# Reading an antibody interface on a RelE/ParE toxin

The binder covered a helical face and the neighboring strands of a type II toxin-antitoxin system RelE/ParE family toxin from Bacteria candidate phyla. This surface combined a hydrophobic patch with polar and charged side chains. The binder was an antibody Fv, made of heavy-chain (HC) and light-chain (LC) variable domains. All structures here were modelled, so every effect on binding is a prediction rather than a measurement.

Target: MMKVSADKRIEQFLGKLPKEDKARVNRTVQFFKDKGFLLDERYLKKLTKSIWELRPGRVRLLFGVVNDEAVVVNGFIKKTQKTPKKEIDLALNRIKKYL

Starting design: VH: EVQLLESGPELVRLGASVKVSCKASGYTITDHYMYWVKQSHGKSLEWIGYIYPGTGDISYNQKFKGKATLTVDKSSSTAFMHLNSLTSEDSAVYYCARNGEFNWASRSMEYWGQGTSVTVSS VL: DIVMTQAAPSVPVTPGESVSISCRSSKSLKNAAGDNLLYWFLQRPGQSPQLLIYRASDRYSGVPDRFSGSGSGTAFTLRISKVEAEDVGVYYCMQALSTPYTFGGGTKLDVK

The predicted pose of the binder on its target:
């Protein structure tokens, strides 16, 4: 039973998503809340020592763990197979304020 | 436009059961949490629990475990709350409510039904 | 369970004046993202509750600027500036940090 929250800076990204992407985000986050880090790699991938990626369809949500809670700090639409370094670096920079 | 339409007032006997319905329109019922809230005479609000029909996740306030049962009929887009073994303390207005777009981000109750009055009589 | 306390059961006010409604929680409502999971609702007579403020200080869409929320941790305030006759009703705070979500006892705003 994983706790999940969001950095305010991803709210505009989430709000702009089409209806189908919003629904998939909500369902994938619910799967992660239920299964935690046992969630299979189609939905969850470790990107660095401290940054993880949730994979709801074409949407990517980057989070770090703070006090046993997943804090989502970046979101983007997948355009390449590999997560761009700029998105990982932004997530790392944002997670610093919680450490 | 999101709307939650609850069933009409119920007058029921001690020891009986009642089923309150909440018809959802303007969205897909499986995509969001549905909350239930009790308001007793004298105006306190009590959170009963939620159901998330998309995964089948259900959570009850311990005070209502065994008293309330939450279900959803996806085909009719209707949520239900069943109350059993009614006592005078179950007389209240019961609301259904839905979260905003991303419950995990804001955890708000943004849309509310009009309320269903349940009156338990001897 | 997190206990939510609204110490004032009612507050009288004259239209055009400002009022503050207080809410306290039995433990901090801050989550790991630093948000205070505290919500304010208005229930006008004969109506369902309606959301005014989420996460302690964010106004919900369509809520007038005269409503503002503040506070952090365990102590929170709803301020209503230039109170109007339509602001009559009962104001509830609610925490959504942990289940069961819990409400304060309510503060009735008597606009005279």
């Amino acid at each position: 039973m994983m706790k999940v929250s969001a950095d305010k800076r991803i709210e505009q990204f989430l709000g702009k998503l089409p209806k189908e992407d919003k629904a998939r985000v909500n369902r994938t986050v619910q799967f992660f809340k239920d299964k935690g880090f046992l969630l299979d790699e189609r939905y969850l991938k470790k990107l660095t020592k401290s940054i993880w990626e949730l994979r709801p369809g074409r949407v990517r949500l980057l989070f770090g763990v703070v006090n046993d809670e997943a804090v989502v700090v970046n979101g983007f639409i997948k355009k390449t197979q590999k997560t761009p370094k700029k998105e990982i670096d932004l997530a790392l920079n944002r997670i610093k304020k919680y450490l | 436009e999101v709307q939650l339409l609850e069933s009409g007032p119920e007058l029921v006997r001690l020891g009986a059961s009642v089923k309150v319905s909440c018809k959802a329109s303007g969205y897909t019922i499986t995509d969001h949490y549905m909350y239930w809230v009790k308001q007793s005479h004298g105006k306190s609000l009590e959170w009963i629990g939620y159901i998330y029909p998309g995964t089948g996740d259900i959570s009850y306030n311990q005070k209502f475990k065994g008293k309330a049962t939450l279900t959803v009929d996806k085909s009719s887009s209707t949520a239900f709350m069943h109350l059993n073994s009614l006592t005078s303390e179950d007389s209240a207005v019961y609301y259904c409510a839905r979260n905003g777009e991303f419950n995990w981000a804001s955890r708000s109750m943004e849309y509310w039904g009009q309320g269903t009055s349940v009156t338990v009589s001897s | 369970d997190i206990v939510m306390t609204q110490a004032a059961p009612s507050v009288p006010v004259t239209p055009g004046e400002s009022v503050s409604i207080s809410c306290r929680s039995s433990k901090s409502l801050k989550n790991a993202a630093g948000d205070n999971l505290l919500y304010w609702f208005l229930q006008r007579p004969g109506q369902s509750p309606q959301l005014l403020i989420y996460r302690a200080s964010d106004r919900y869409s369509g809520v007038p600027d005269r409503f503002s929320g503040s506070g952090s941790g365990t102590a929170f305030t709803l301020r209503i500036s230039k109170v109007e006759a339509e602001d009559v009703g009962v104001y509830y705070c609610m925490q959504a940090l942990s289940t069961p979500y819990t409400f304060g006892g309510g503060t009735k705003l008597d606009v005279k």

Numbering runs sequentially along each chain, not by an antibody scheme. Binder residues carry HC or LC, and unprefixed residues belong to the target. Each mutant was made from, and compared with, the incumbent, meaning the best design up to that point.

## 1. HC position 52

The first mutant had arginine in place of HC Tyr52, a CDR-H2 residue that rested against Gln30 on the target helix. Predicted affinity decreased.

The arginine still touched Gln30 and formed a salt bridge with Asp34. However, HC Thr55 lost its packing on Gln30 and Phe31, and HC Asp57 lost its hydrogen bond to Gln30. The new charge pair apparently could not pay for a poorer fit of the loop.

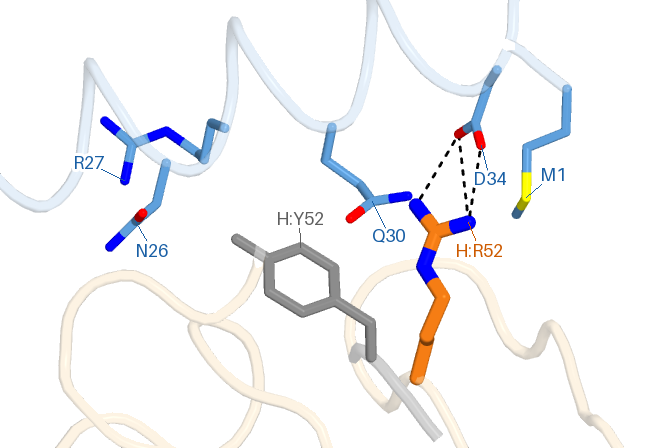
Arginine (orange) in place of HC Tyr52 (gray), with target residues including Gln30 and Asp34 in blue. Here and below, any dashes link polar atoms that lie close in one sampled model; the text goes by what most predictions agree on, which may be fewer bonds.

## 2. LC position 55

In CDR-L2, LC Arg55 formed a salt bridge with Glu11 but also lay near the like charge of Lys8. With asparagine in place of LC Arg55, predicted binding was weaker.

The short, neutral side chain made no lasting contact with the target. The attraction to Glu11 had probably been worth more than the repulsion from Lys8 had cost.

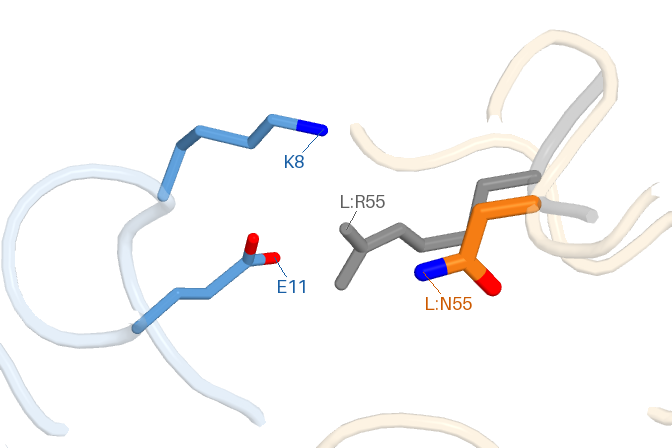
Asparagine in place of LC Arg55, with target Lys8 and Glu11.

## 3. HC position 102

This mutant carried leucine in place of HC Phe102, whose ring lay against Leu14, Lys22 and Val25 from CDR-H3. It came out behind in the prediction.

Leucine kept Leu14 and picked up Glu11, but gave up Lys22 and Val25. Although neighboring binder residues gained packing on Asn26, the broader ring seemed better able to span this patch.

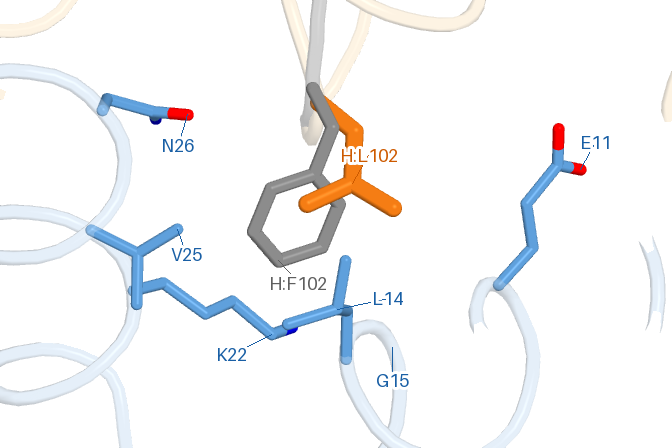
Leucine in place of HC Phe102, with target Glu11, Leu14, Lys22 and Val25.

## 4. HC position 52

Next came glutamate in place of HC Tyr52, the ring beside Gln30. The modelled interface deteriorated sharply.

Glutamate only grazed Gln30, and HC Thr55 again came away from Gln30 and Phe31. Besides removing the ring, the edit brought negative charge near HC Asp57 and the target's Asp34, which may explain the size of the loss.

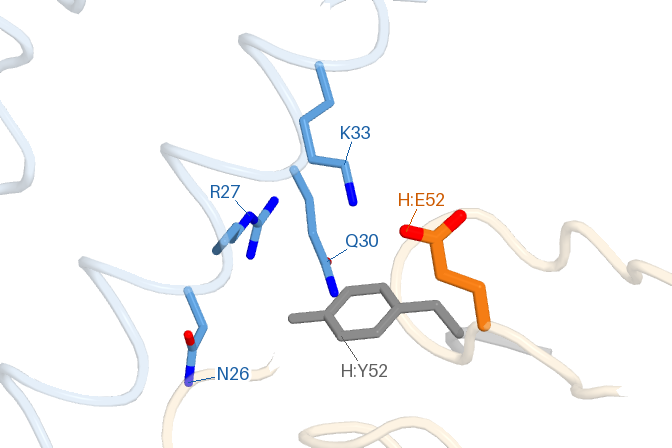
Glutamate in place of HC Tyr52, with target Asn26, Arg27, Gln30 and Lys33.

## 5. LC position 34

LC Gly34, in CDR-L1, had no persistent contact with the target. Arginine in place of LC Gly34 was predicted to bind better, and this mutant became the incumbent.

The long side chain hydrogen-bonded to the backbone of Lys97 and packed against Tyr98, near the target's C-terminus. Carbonyls at the end of a helix are often good partners for arginine. The gain likely came from extending the interface without giving up existing contacts.

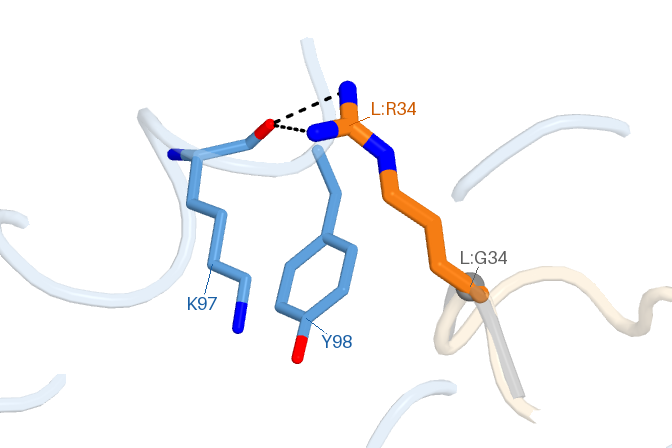
Arginine in place of LC Gly34, with target Lys97 and Tyr98.

## 6. HC positions 104 and 105

CDR-H3 received two edits together: phenylalanine in place of HC Trp104 and leucine in place of HC Ala105. The tryptophan had packed against Val4, Ser5, Ala6, Leu14, Val25, Val29, Leu61 and Val72 and hydrogen-bonded to Asn26, while the alanine only brushed Ala6. Predicted affinity increased, and both edits were carried forward.

Phenylalanine retained Val4, Ala6, Leu14, Val25 and Val29, and leucine added packing on Glu11 and Leu14. HC Asn103 gained a hydrogen bond to Lys33, while those from HC position 104 to Asn26 and from HC Arg107 to Val4 disappeared. Two medium-large hydrophobes may have covered the patch better than a very large one beside a small one, but neither edit was tested alone.

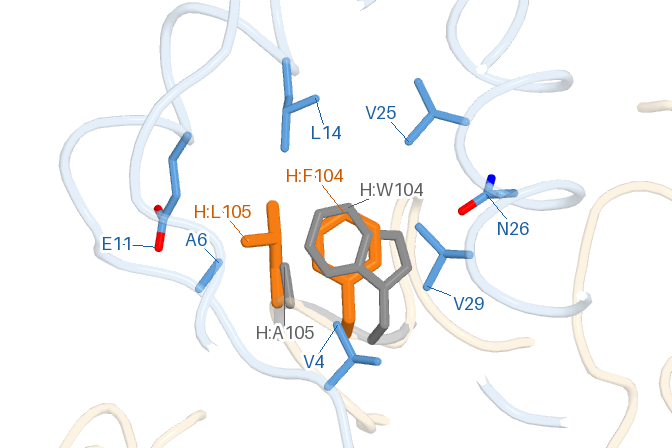
Phenylalanine in place of HC Trp104 and leucine in place of HC Ala105, with target Val4, Ala6, Glu11, Leu14, Val25 and Val29.

## 7. HC position 57

HC Asp57, in CDR-H2, hydrogen-bonded to Gln30 and sat close to the similarly charged Asp34. With serine in place of HC Asp57, the mutant came out ahead in the prediction and took over as incumbent.

Serine kept the hydrogen bond and also packed against Gln30. In CDR-H1, HC Thr28 gained a hydrogen bond to Lys19, and HC Tyr33 packed on Gln30 and bonded to Lys33. The likely benefit was removing a repulsion while preserving the useful polar contact.

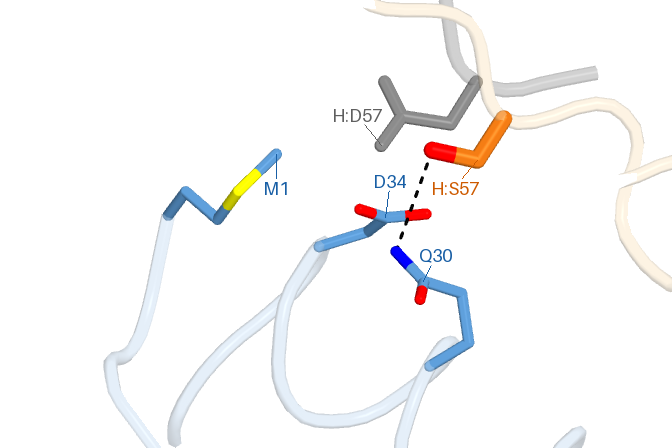
Serine in place of HC Asp57, with target Gln30 and Asp34.

## 8. LC position 32

The edit was phenylalanine in place of LC Ala32, a CDR-L1 residue that touched Val66 and Glu69 on the strands and hydrogen-bonded to Glu69 through its backbone. Predicted binding was much weaker.

The ring touched Val66, Asn67 and Glu69, but the backbone hydrogen bond vanished, as did the packing of LC Arg34 on Tyr98. A broad, rigid side chain may have pushed the loop out of its bonding position.

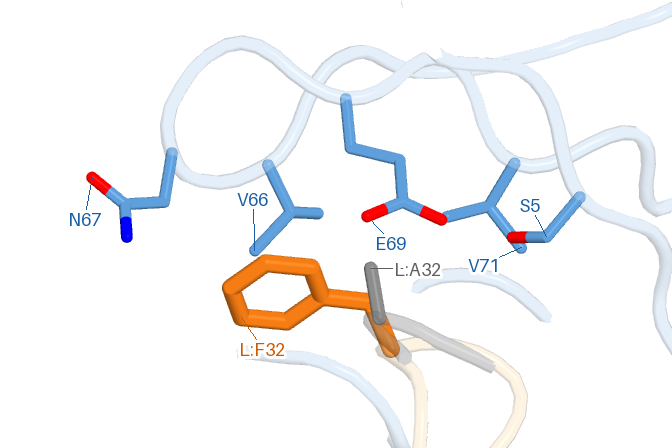
Phenylalanine in place of LC Ala32, with target Val66, Asn67 and Glu69.

## 9. HC position 52

In the current incumbent, HC Tyr52 lay along Asn26, Arg27 and Gln30 and hydrogen-bonded to the Arg27 backbone. Asparagine in place of HC Tyr52 was predicted to bind worse.

The smaller side chain reached only Gln30. HC Asp31 gained a salt bridge to Arg27 and HC Thr55 a hydrogen bond to Asp34, but HC Thr28 and HC Tyr33 lost their hydrogen bonds to the target. The rearranged polar contacts seemed a poor substitute for a ring lying along the helix.

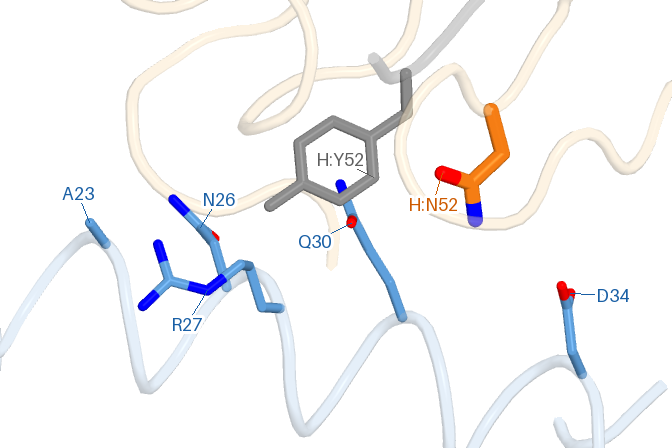
Asparagine in place of HC Tyr52, with target Asn26, Arg27, Gln30 and Asp34.

## 10. LC position 31

LC Asn31 of CDR-L1 made only glancing contact with Ser5 and Glu69. With leucine in place of LC Asn31, the modelled interface deteriorated.

Leucine packed against Glu69, while LC Arg34 left Tyr98 and HC Tyr33 lost its bond to Lys33. The asparagine may have mattered more for the shape of its loop than for direct contact.

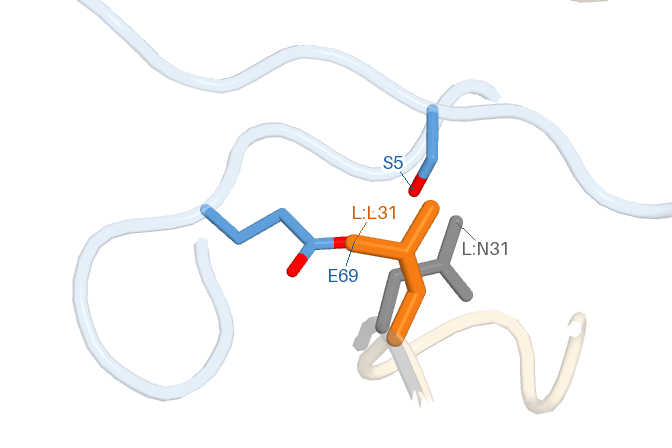
Leucine in place of LC Asn31, with target Ser5 and Glu69.

## 11. HC position 107

This mutant had tyrosine in place of HC Arg107, a CDR-H3 residue that was once again hydrogen-bonded to the Val4 backbone. Predicted affinity was essentially unchanged, and the incumbent stayed.

Tyrosine also bonded to that backbone, suggesting that a positive charge was unnecessary here. Nearby changes appeared to cancel: HC Asn103 switched its hydrogen bonding from Lys33 to Asn26, HC Glu101 gained packing on Lys22, and HC Phe102 left Asn26.

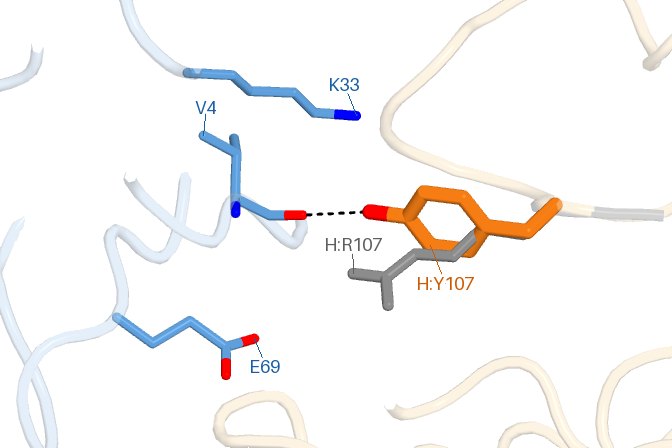
Tyrosine in place of HC Arg107, with target Val4, Lys33 and Glu69.

## 12. HC position 52

Histidine in place of HC Tyr52 put a different ring where tyrosine had met Asn26, Arg27 and Gln30. The mutant came out behind in the prediction.

Histidine touched only Gln30 and made no bond to the Arg27 backbone. Aromatic character alone was apparently insufficient, and tyrosine's length and hydroxyl probably both counted.

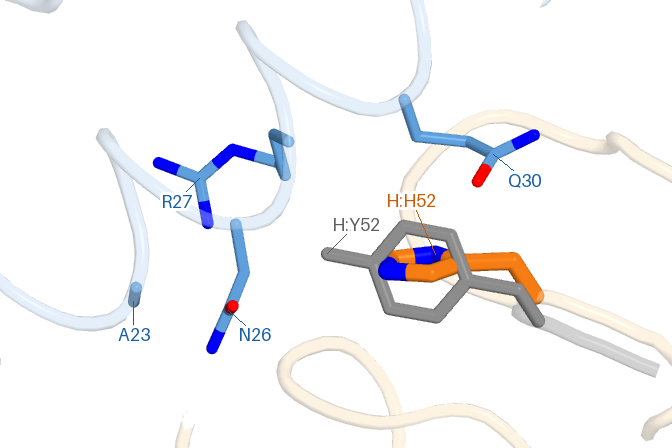
Histidine in place of HC Tyr52, with target Asn26, Arg27 and Gln30.

## 13. LC position 31

Here the edit was histidine in place of LC Asn31, which had just skimmed Ser5 and Glu69. Predicted affinity decreased.

Histidine packed on Ser5 and hydrogen-bonded to Glu69, but LC Ala32 lost its own backbone bond to Glu69. Like leucine, it gained direct contact at a neighbor's expense, which suggested that asparagine suited the arrangement of this loop.

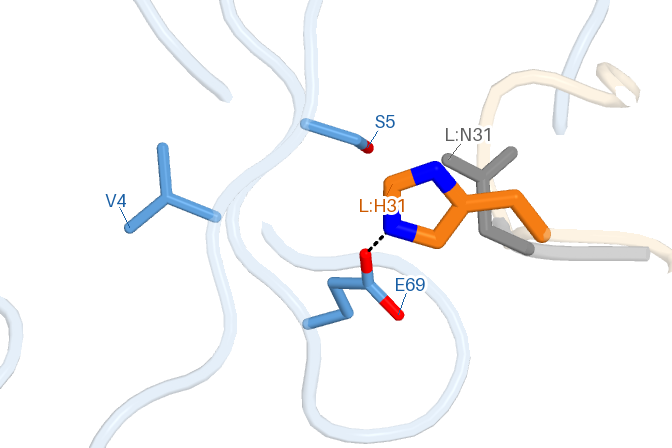
Histidine in place of LC Asn31, with target Ser5 and Glu69.

## 14. HC position 33 and LC position 33

This mutant combined valine in place of HC Tyr33 with lysine in place of LC Ala33. In CDR-H1, the tyrosine had packed on Gln30 and hydrogen-bonded to Gln30 and Lys33. In CDR-L1, the alanine had lightly touched Ser5, Ala6, Val71 and Tyr98. Together the edits were predicted to bind worse.

Valine made no steady contact, though HC Tyr50 picked up a bond to Gln30. Lysine formed a salt bridge with Glu11, bonded to the Ala6 backbone and packed on Ala6, Asp7 and Tyr98, while HC Phe104 lost Ala6. Either removing the tyrosine or crowding CDR-H3 could have been responsible, and the paired edits could not be judged separately.

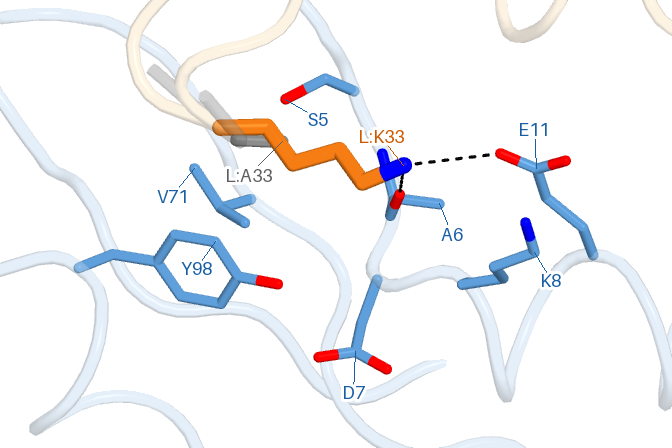
Lysine in place of LC Ala33, with target Ala6, Asp7, Glu11 and Tyr98.

## 15. LC position 32

LC Ala32 sat against Val66 and Glu69, with its backbone bonded to Glu69. Lysine in place of LC Ala32 left predicted binding about level, and the edit was not kept.

Lysine touched the same residues as phenylalanine had, and LC Arg34 again lost Tyr98. This time, however, the backbone bond to Glu69 survived. The site therefore seemed to tolerate a long, flexible side chain that left this bond intact.

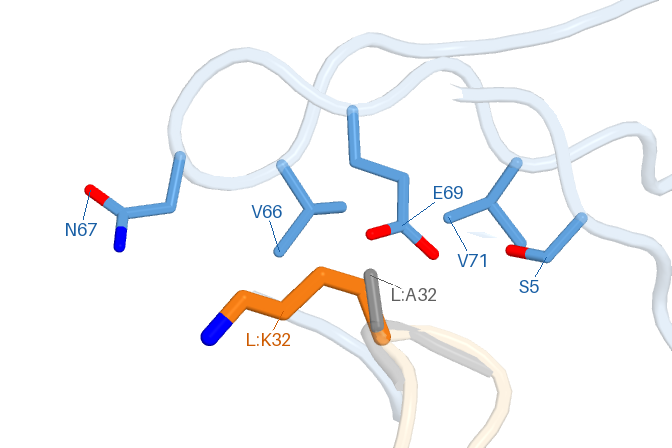
Lysine in place of LC Ala32, with target Val66, Asn67 and Glu69.

## 16. HC position 54

The edit was arginine in place of HC Gly54, a CDR-H2 residue only marginally in contact with Arg27. Predicted binding was weaker.

The new arginine packed against Arg27, bringing like charges together. HC Tyr52 lost Asn26, HC Thr55 lost Arg27, and HC Thr28 lost Lys19. Repulsion was a likely cause, although the loop may also have needed glycine's backbone freedom.

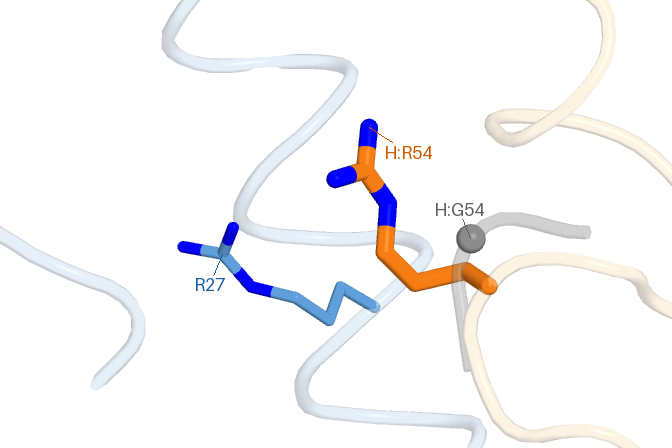
Arginine in place of HC Gly54, with target Arg27.

## The resulting design

The best design overall was mutant 7. It carried arginine in place of LC Gly34, phenylalanine in place of HC Trp104, leucine in place of HC Ala105 and serine in place of HC Asp57. It was predicted to bind far better than the starting design, and its interface was modelled with confidence.

Final design: VH: EVQLLESGPELVRLGASVKVSCKASGYTITDHYMYWVKQSHGKSLEWIGYIYPGTGSISYNQKFKGKATLTVDKSSSTAFMHLNSLTSEDSAVYYCARNGEFNFLSRSMEYWGQGTSVTVSS VL: DIVMTQAAPSVPVTPGESVSISCRSSKSLKNAARDNLLYWFLQRPGQSPQLLIYRASDRYSGVPDRFSGSGSGTAFTLRISKVEAEDVGVYYCMQALSTPYTFGGGTKLDVK

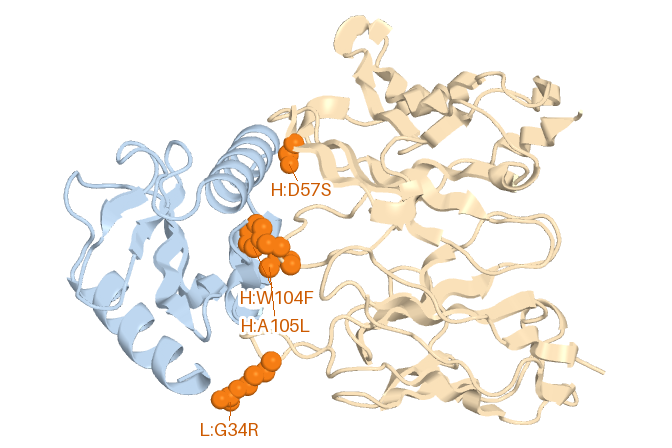
The final complex, with the target in pale blue, the binder in pale orange and the side chains that differ from the start as orange spheres.

## What this target wants from a binder

On the hydrophobic patch of Val4, Ala6, Leu14, Val25 and Val29, the predictions favored phenylalanine at HC 102 and the phenylalanine and leucine pair at HC 104 and 105. Along the helix from Asn26 to Asp34, they preferred tyrosine at HC 52 to every alternative tried, and a small, neutral hydrogen-bonding residue at HC 57. HC Tyr33 also bonded to this helix, though its contribution was never isolated.

Toward the edges, the predictions favored arginine at LC 55 to pair with Glu11, and arginine at LC 34 to reach Lys97 and Tyr98. Either arginine or tyrosine at HC 107 served the Val4 backbone.

They disfavored acidic side chains near Asp34, arginine beside Arg27, a bulky ring at LC 32 and larger replacements for LC Asn31. Across these mutants, a new contact often failed to raise predicted affinity when it cost the neighboring residues theirs.